Student: What is the starting design, and how does it sit on its target, large ribosomal subunit protein eL18?

Target: MTRTVEKTNPRLTNLILLLKNTSRENEAKIWREIAGRLETPNRNYAEVNLSKINRYAQKGETIIVPGKVLGSGVLDQSVRIAALNFSESATSKIRDAKGQCMTIEQLLKDNPKGSGVRILR

Starting nanobody: EVQLVESGGGLVQPGRSLTLSCAASGFSIEDSSAGWYRQAPGKQRELVAAIWGKITFYADSVKGRFTISRDNAKNSIYLQMNSLRPEDTALYYCAIVRFVNTPNSGPEFYVYWGQGTQVTVSS

Modelled complex:
């Protein structure tokens, strides 16, 4: 059972509704799932360390975190990661591994069909 | 200095049209998400329409009547409002979410609000 809340922050309000529309127009269920997770109370959002990303990421895929990426652990592979936020250390380690940090909004614009995107939470 | 300047509001009769504009200065809107919000007396502010790149959203109450658009050359966001009804009477606000990459903290965002422009639909 999923608890949902109204958001007053236009970053989240805009993103949630744009995700739902993109999911419908592109028949891409991943965006509906991300929107649903962002509709939960903010304190329930994912917080994912780089060690978990390093363990589960596969070459060539893009990781989406419906929340924040934290910098604990080792990242020793090049990964494209989309999230709401990144800690300063996460950004540094991703860059050092020749990866890419992006917002969920940026990924949505670049890849509306959601091909090759994997949710990690 | 970042500024958002809204214009285009006014008093109109039901069934008429208005175009609201939101001109941004101090940054490029090209990599920004934008929305038009409205607040009627005694009501909560609600999202009317949003745009991010080519992706749009409209509230059910305005779908088919309102169109949001962006003009990057004029650094402006527009709301075309057709077939206006008394229920559309509200103070309309532009909100822009600016995305910025920084070397240390990665992608960040800032939210800017306009001061609002009044739309009144009345006989």
């Amino acid at each position: 059972m999923t608890r949902t809340v109204e958001k007053t922050n236009p970053r989240l309000t805009n993103l949630i509704l744009l995700l739902k529309n993109t999911s419908r127009e592109n028949e891409a269920k991943i965006w509906r799932e991300i929107a649903g997770r962002l509709e939960t109370p903010n304190r329930n959002y994912a917080e994912v360390n780089l060690s978990k990303i390093n363990r589960y990421a596969q070459k060539g895929e893009t990781i989406i975190v419906p929340g924040k990426v934290l910098g604990s652990g080792v990242l020793d592979q090049s990964v494209r990661i989309a999230a709401l936020n990144f800690s300063e250390s996460a950004t540094s380690k991703i860059r050092d591994a020749k990866g890419q940090c992006m917002t969920i909004e940026q990924l949505l614009k670049d890849n509306p069909k959601g091909s090759g995107v994997r949710i990690l939470r | 200095e970042v500024q958002l300047v809204e214009s285009g509001g006014g008093l109109v009769q039901p069934g008429r049209s208005l175009t609201l504009s939101c001109a941004a200065s101090g940054f490029s809107i090209e990599d920004s998400s934008a929305g038009w919000y409205r607040q009627a007396p005694g009501k909560q502010r609600e999202l009317v329409a949003a745009i991010w790149g080519k992706i749009t959203f409209y509230a059910d109450s305005v779908k088919g009547r309102f169109t949001i658009s962006r003009d990057n050359a004029k650094n402006s966001i527009y709301l075309q409002m057709n077939s206006l009804r008394p229920e559309d009477t509200a103070l309309y606000y532009c909100a822009i979410v600016r995305f910025v990459n920084t070397p240390n903290s990665g992608p960040e965002f800032y939210v800017y609000w306009g001061q609002g422009t009044q739309v009144t639909v009345s006989s």

Tutor: All structures and binding outcomes here are computed estimates, with nothing measured. The binder's framework and CDR2 cover a target helix bearing Pro10, Thr13, Asn14, Leu17 and Leu18, and CDR2 also reaches target Glu105, Leu108 and Lys109. CDR3 lies against target Arg11, Phe86 and the strand around Thr103. Each round mutates the parent, the best design so far.

Student: Does Ile55Leu damage the interface?

Tutor: No, predicted binding improves greatly, and this becomes the parent. In CDR2, isoleucine touches target Leu18 and Leu108, while leucine keeps only Leu108. Its different branching may fit better, but the contacts don't explain the gain.

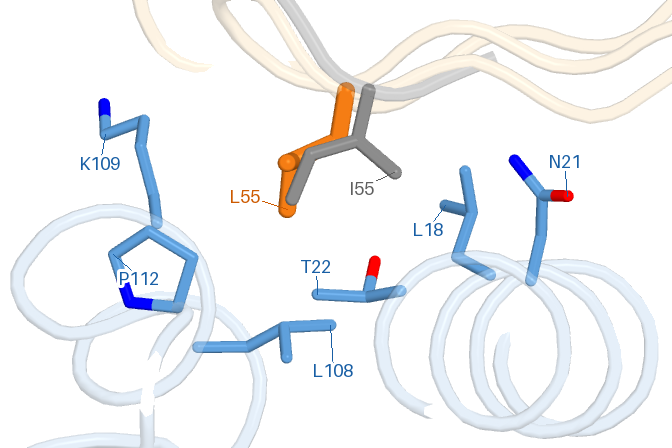
Ile55Leu near target Leu18 and Leu108, with the old side chain gray, the new one orange and target residues blue. Throughout, dashed lines are the polar contacts of just the one model drawn; only those that persist from model to model count as bonds in the text.

Student: Is the interaction likely to be reinforced by Phe57Lys+Phe99Lys?

Tutor: No, it is likely much weakened. Binder Lys57 still meets target Leu17, but Lys99 gives up the ring's contacts with target Arg11, Thr103 and Glu105, and the pose shifts. Lost aromatic packing is a plausible cause, though either mutation could contribute.

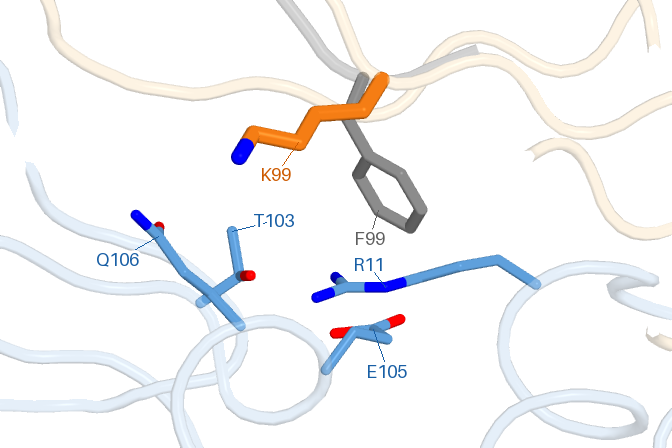
Phe99Lys with target Arg11, Thr103, Glu105 and Gln106.

Student: Tell me what Leu55Phe+Val97Phe does to affinity.

Tutor: It sharply lowers predicted affinity. Binder residue 55 trades target Leu108 for Glu25, while Phe97 reaches target Asn14. Binder Tyr37 loses its packing and its hydrogen bond to that asparagine, suggesting that the added bulk crowds the helix.

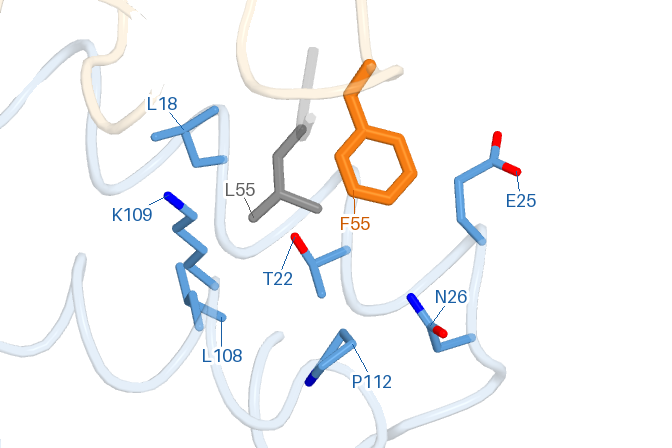
Leu55Phe with target Glu25 and Leu108.

Student: Should I expect Ser33Gly to leave binding intact, or change it?

Tutor: Expect it to stay about the same, so the parent stands. CDR1 loses a hydrogen bond to target Asn14, but binder Ala50 now rests against that residue, perhaps compensating.

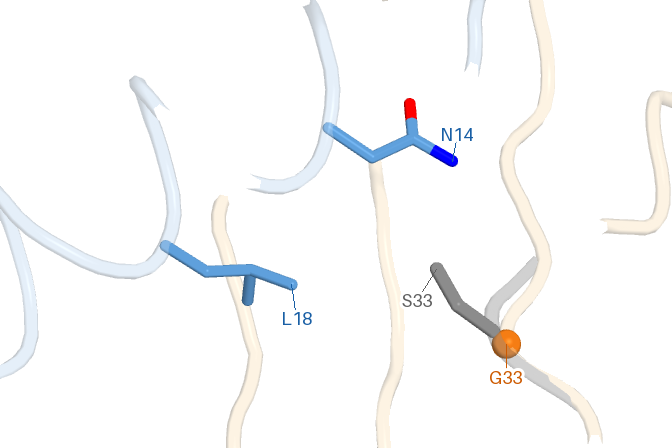
Ser33Gly beside target Asn14 and Leu18.

Student: Does Leu55Tyr+Pro107Glu bind less well than the parent?

Tutor: Yes, far less well in the prediction. The variant cannot be placed reliably, so its contacts are unknown. The parent's Leu55 meets target Leu108, and its Pro107 meets target Phe86, Cys101, Met102 and Thr103, a largely nonpolar patch that probably disfavors a charge.

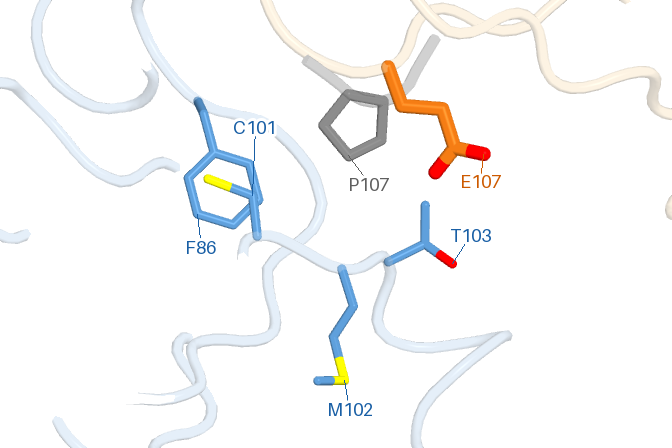
Pro107Glu laid onto the parent's pose, with target Phe86, Cys101, Met102 and Thr103.

Student: Would Ser105Gly+Phe109Tyr harm the interface?

Tutor: No, it likely benefits binding, and both mutations carry forward. Where serine only grazes the target, binder Gly105 makes a backbone hydrogen bond to target Arg95, perhaps through added flexibility. Binder Tyr109 keeps the ring against target Arg11. Neither mutation can be credited alone.

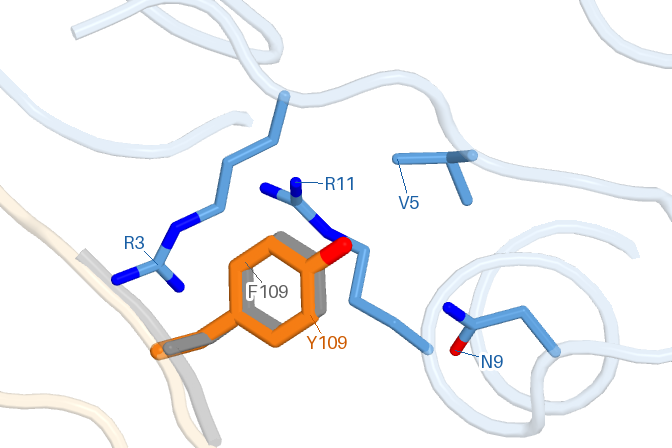
Phe109Tyr with target Asn9 and Arg11.

Student: Is Leu55Tyr+Pro107Thr likely to strengthen the interaction?

Tutor: No, it likely undermines it badly. Binder Tyr55 leaves target Leu108, and Thr107 keeps target Thr103 but loses Phe86 and Met102. Both positions surrender hydrophobic contacts, which may explain the drop.

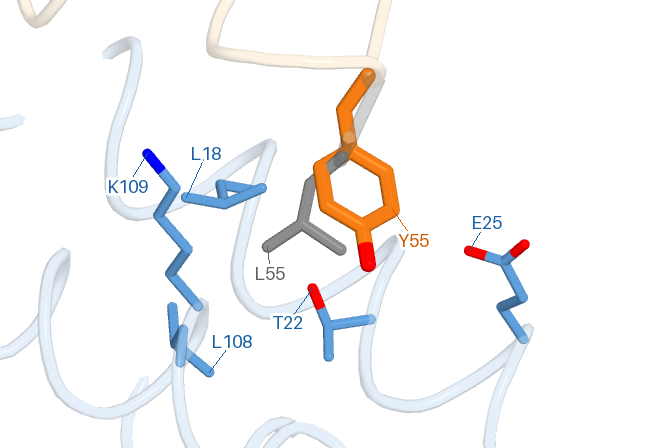
Leu55Tyr with target Leu18, Thr22, Glu25 and Leu108.

Student: What does Leu55Val+Phe99Arg do to affinity?

Tutor: Computed affinity falls steeply. Binder Val55 touches target Leu18 and Asn21 instead of Leu108. Binder Arg99 loses target Thr103 and Glu105 and only skims Gln106. As with lysine, a positive charge seems a poor substitute for the ring, despite the nearby glutamate.

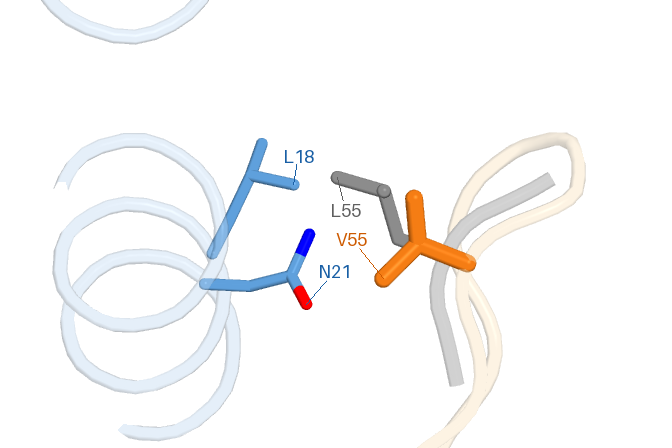
Leu55Val near target Leu18 and Asn21, with the parent laid onto the new pose.

Student: Should Gly105Val change binding?

Tutor: It is predicted to leave binding intact, and the parent keeps glycine. The backbone hydrogen bond moves from target Arg95 to Thr91, so this CDR3 position apparently tolerates a larger side chain.

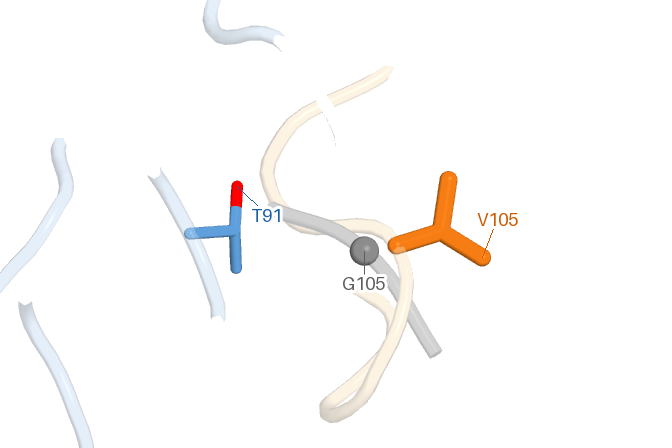
Gly105Val beside target Thr91.

Student: Is Phe99His+Tyr109Trp a weaker binder than the parent?

Tutor: Yes, it is modelled as weaker. Binder His99 still meets target Thr103 and Glu105, and Trp109 still meets target Arg11, so these contacts explain little. Histidine's greater polarity may matter, as may the lost hydrogen bond from binder Ser33 to target Asn14.

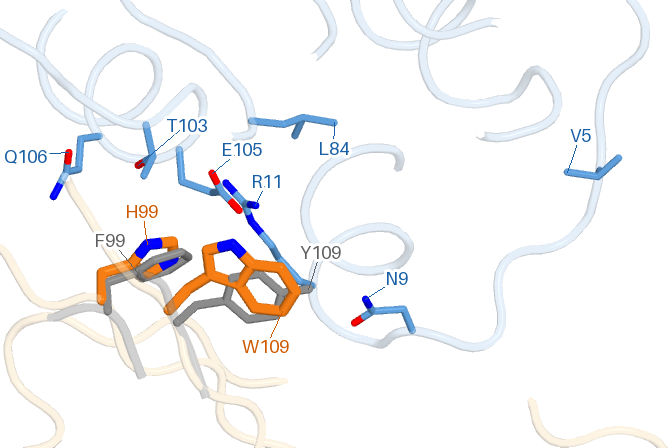
Phe99His+Tyr109Trp with target Arg11, Thr103 and Glu105.

Student: Can you tell me whether Ser33Trp damages the interface?

Tutor: Yes, binding likely suffers greatly. Tryptophan replaces the hydrogen bond to target Asn14 with packing against Asn14 and Leu18. Binder Tyr37 and Leu47 lose target Thr13, and binder Ala50 loses target Leu18. Since glycine is tolerated here, bulk is the likelier problem than the missing bond.

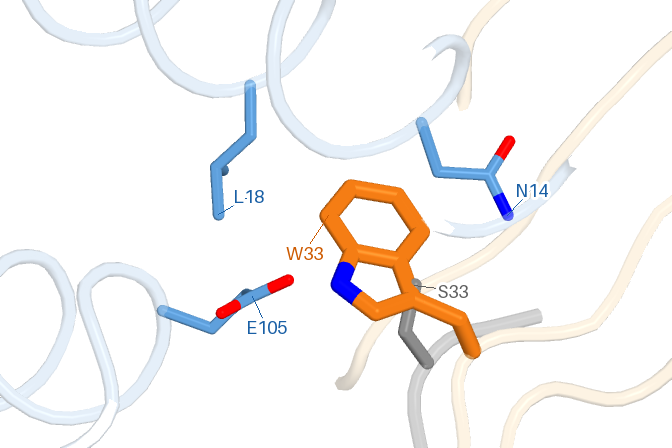
Ser33Trp with target Asn14, Leu18 and Glu105.

Student: Is the interaction likely to be reinforced by Trp52Phe+Pro107Phe?

Tutor: Yes, likely reinforced, and this becomes the parent. Binder Phe52 loses target Leu18 and a hydrogen bond to the Glu105 backbone, but lies against Glu105, Gln106 and Lys109. Binder Phe107 keeps target Phe86, Met102 and Thr103 and adds Leu84. Fuller coverage of that hydrophobic patch may help, though the mutations' effects cannot be separated.

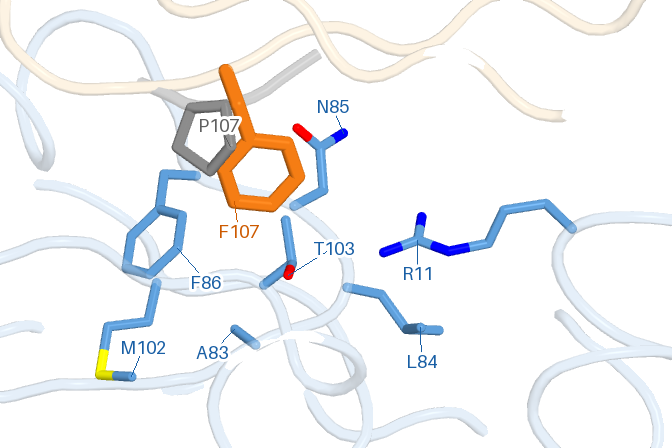
Pro107Phe with target Leu84, Phe86, Met102 and Thr103.

Student: Tell me how Ala50Tyr+Asn104Tyr affects affinity.

Tutor: Predicted affinity drops a long way. Binder Asn104 hydrogen-bonds to target Ser92 and Arg95, whereas tyrosine only brushes that helix. Binder Tyr50 keeps alanine's partners, target Asn14 and Leu18, but binder Tyr37 and Leu47 lose target Thr13. Lost bonds and crowding could both contribute.

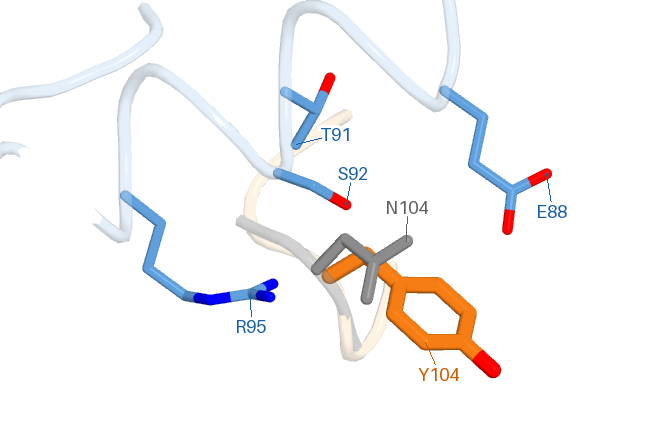
Asn104Tyr with target Glu88, Thr91, Ser92 and Arg95.

Student: Will Asn104Gly+Tyr109Glu leave binding intact, or change it?

Tutor: It likely leaves it intact, and the parent stays. Binder Gly104 loses asparagine's hydrogen bonds, while Glu109 keeps tyrosine's contacts with target Asn9 and Arg11 and adds a salt bridge to that arginine. The effects may cancel, or both may be small.

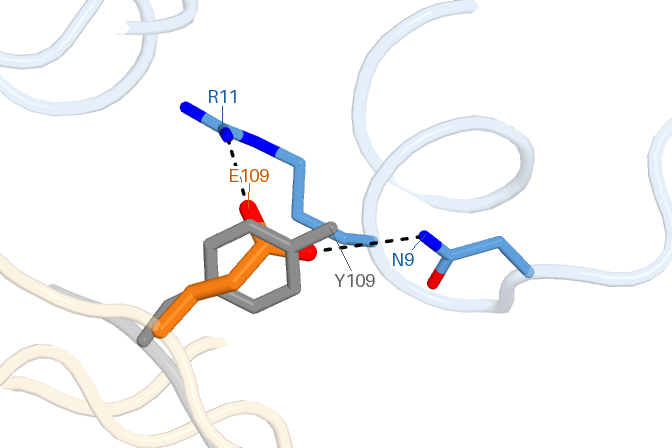
Tyr109Glu beside target Asn9 and Arg11.

Student: Does Leu55Phe+Phe107Glu bind less well than the parent?

Tutor: Yes, predicted binding is far weaker. Binder Phe55 retains target Leu108 and Lys109 and adds Thr22 and Pro112. Binder Glu107 keeps only target Thr103, losing Leu84, Phe86 and Met102. Again a charge seems ill suited there, although Phe55 may share the blame.

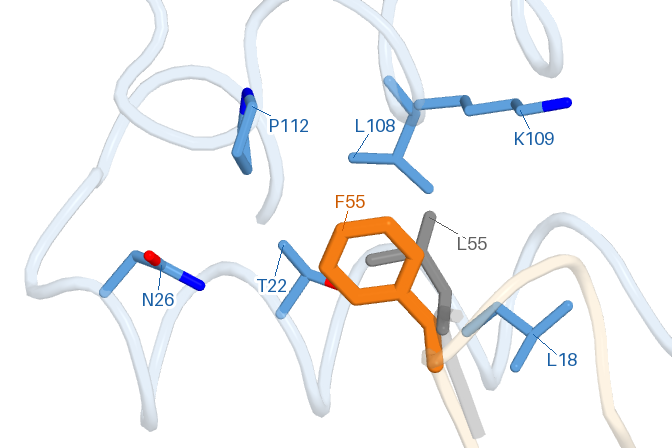
Leu55Phe with target Thr22, Leu108, Lys109 and Pro112.

Student: Does Gly53Asp hurt the interface?

Tutor: No, binding likely holds, and the parent is unchanged. Aspartate rests against target Lys109, which glycine scarcely reaches, but forms no salt bridge despite the opposite charges.

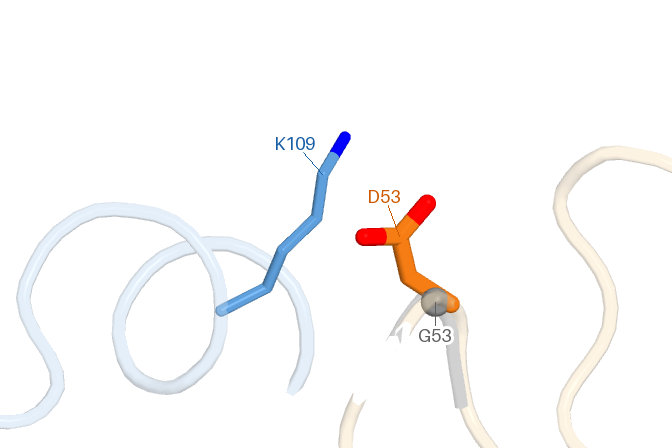
Gly53Asp beside target Lys109.

Student: Which design ranks best overall?

Tutor: The one carrying Trp52Phe+Ile55Leu+Ser105Gly+Pro107Phe+Phe109Tyr, which has a confidently modelled interface and is predicted to bind far better than the start.

Its sequence: EVQLVESGGGLVQPGRSLTLSCAASGFSIEDSSAGWYRQAPGKQRELVAAIFGKLTFYADSVKGRFTISRDNAKNSIYLQMNSLRPEDTALYYCAIVRFVNTPNGGFEYYVYWGQGTQVTVSS

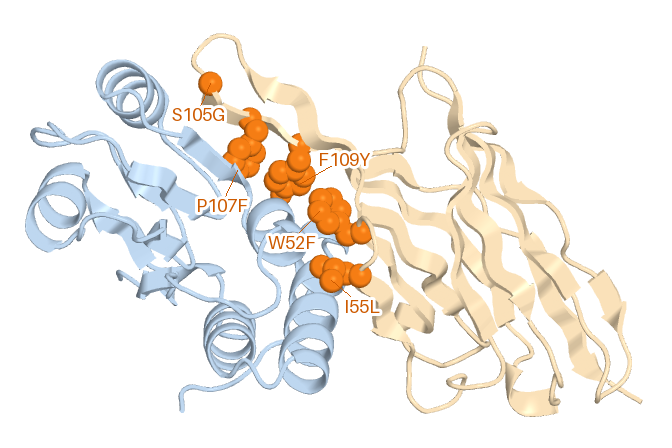
The whole final complex, with the target pale blue, the binder pale orange and side chains that differ from the start as orange spheres.

Student: So what does this target want from a binder?

Tutor: The predictions favor well-fitted hydrophobic side chains: binder Leu55 against target Leu108, binder Phe99 across target Arg11, Thr103 and Glu105, and binder Phe107 on target Leu84, Phe86 and Met102. Of these, only Leu55 is supported by a single mutation. Binder Phe52 suits the helix around target Lys109, while framework Tyr37 and Leu47 cover the helix around target Thr13.

Binder positions 53 and 105 look permissive, and 109 appears to accept tyrosine or glutamate beside target Arg11. The predictions favor keeping binder residue 33 small, and probably 50 too. On the evidence of paired mutations, they favor avoiding aromatic rings at 55, positive charges at 99, and polar or acidic side chains at 107.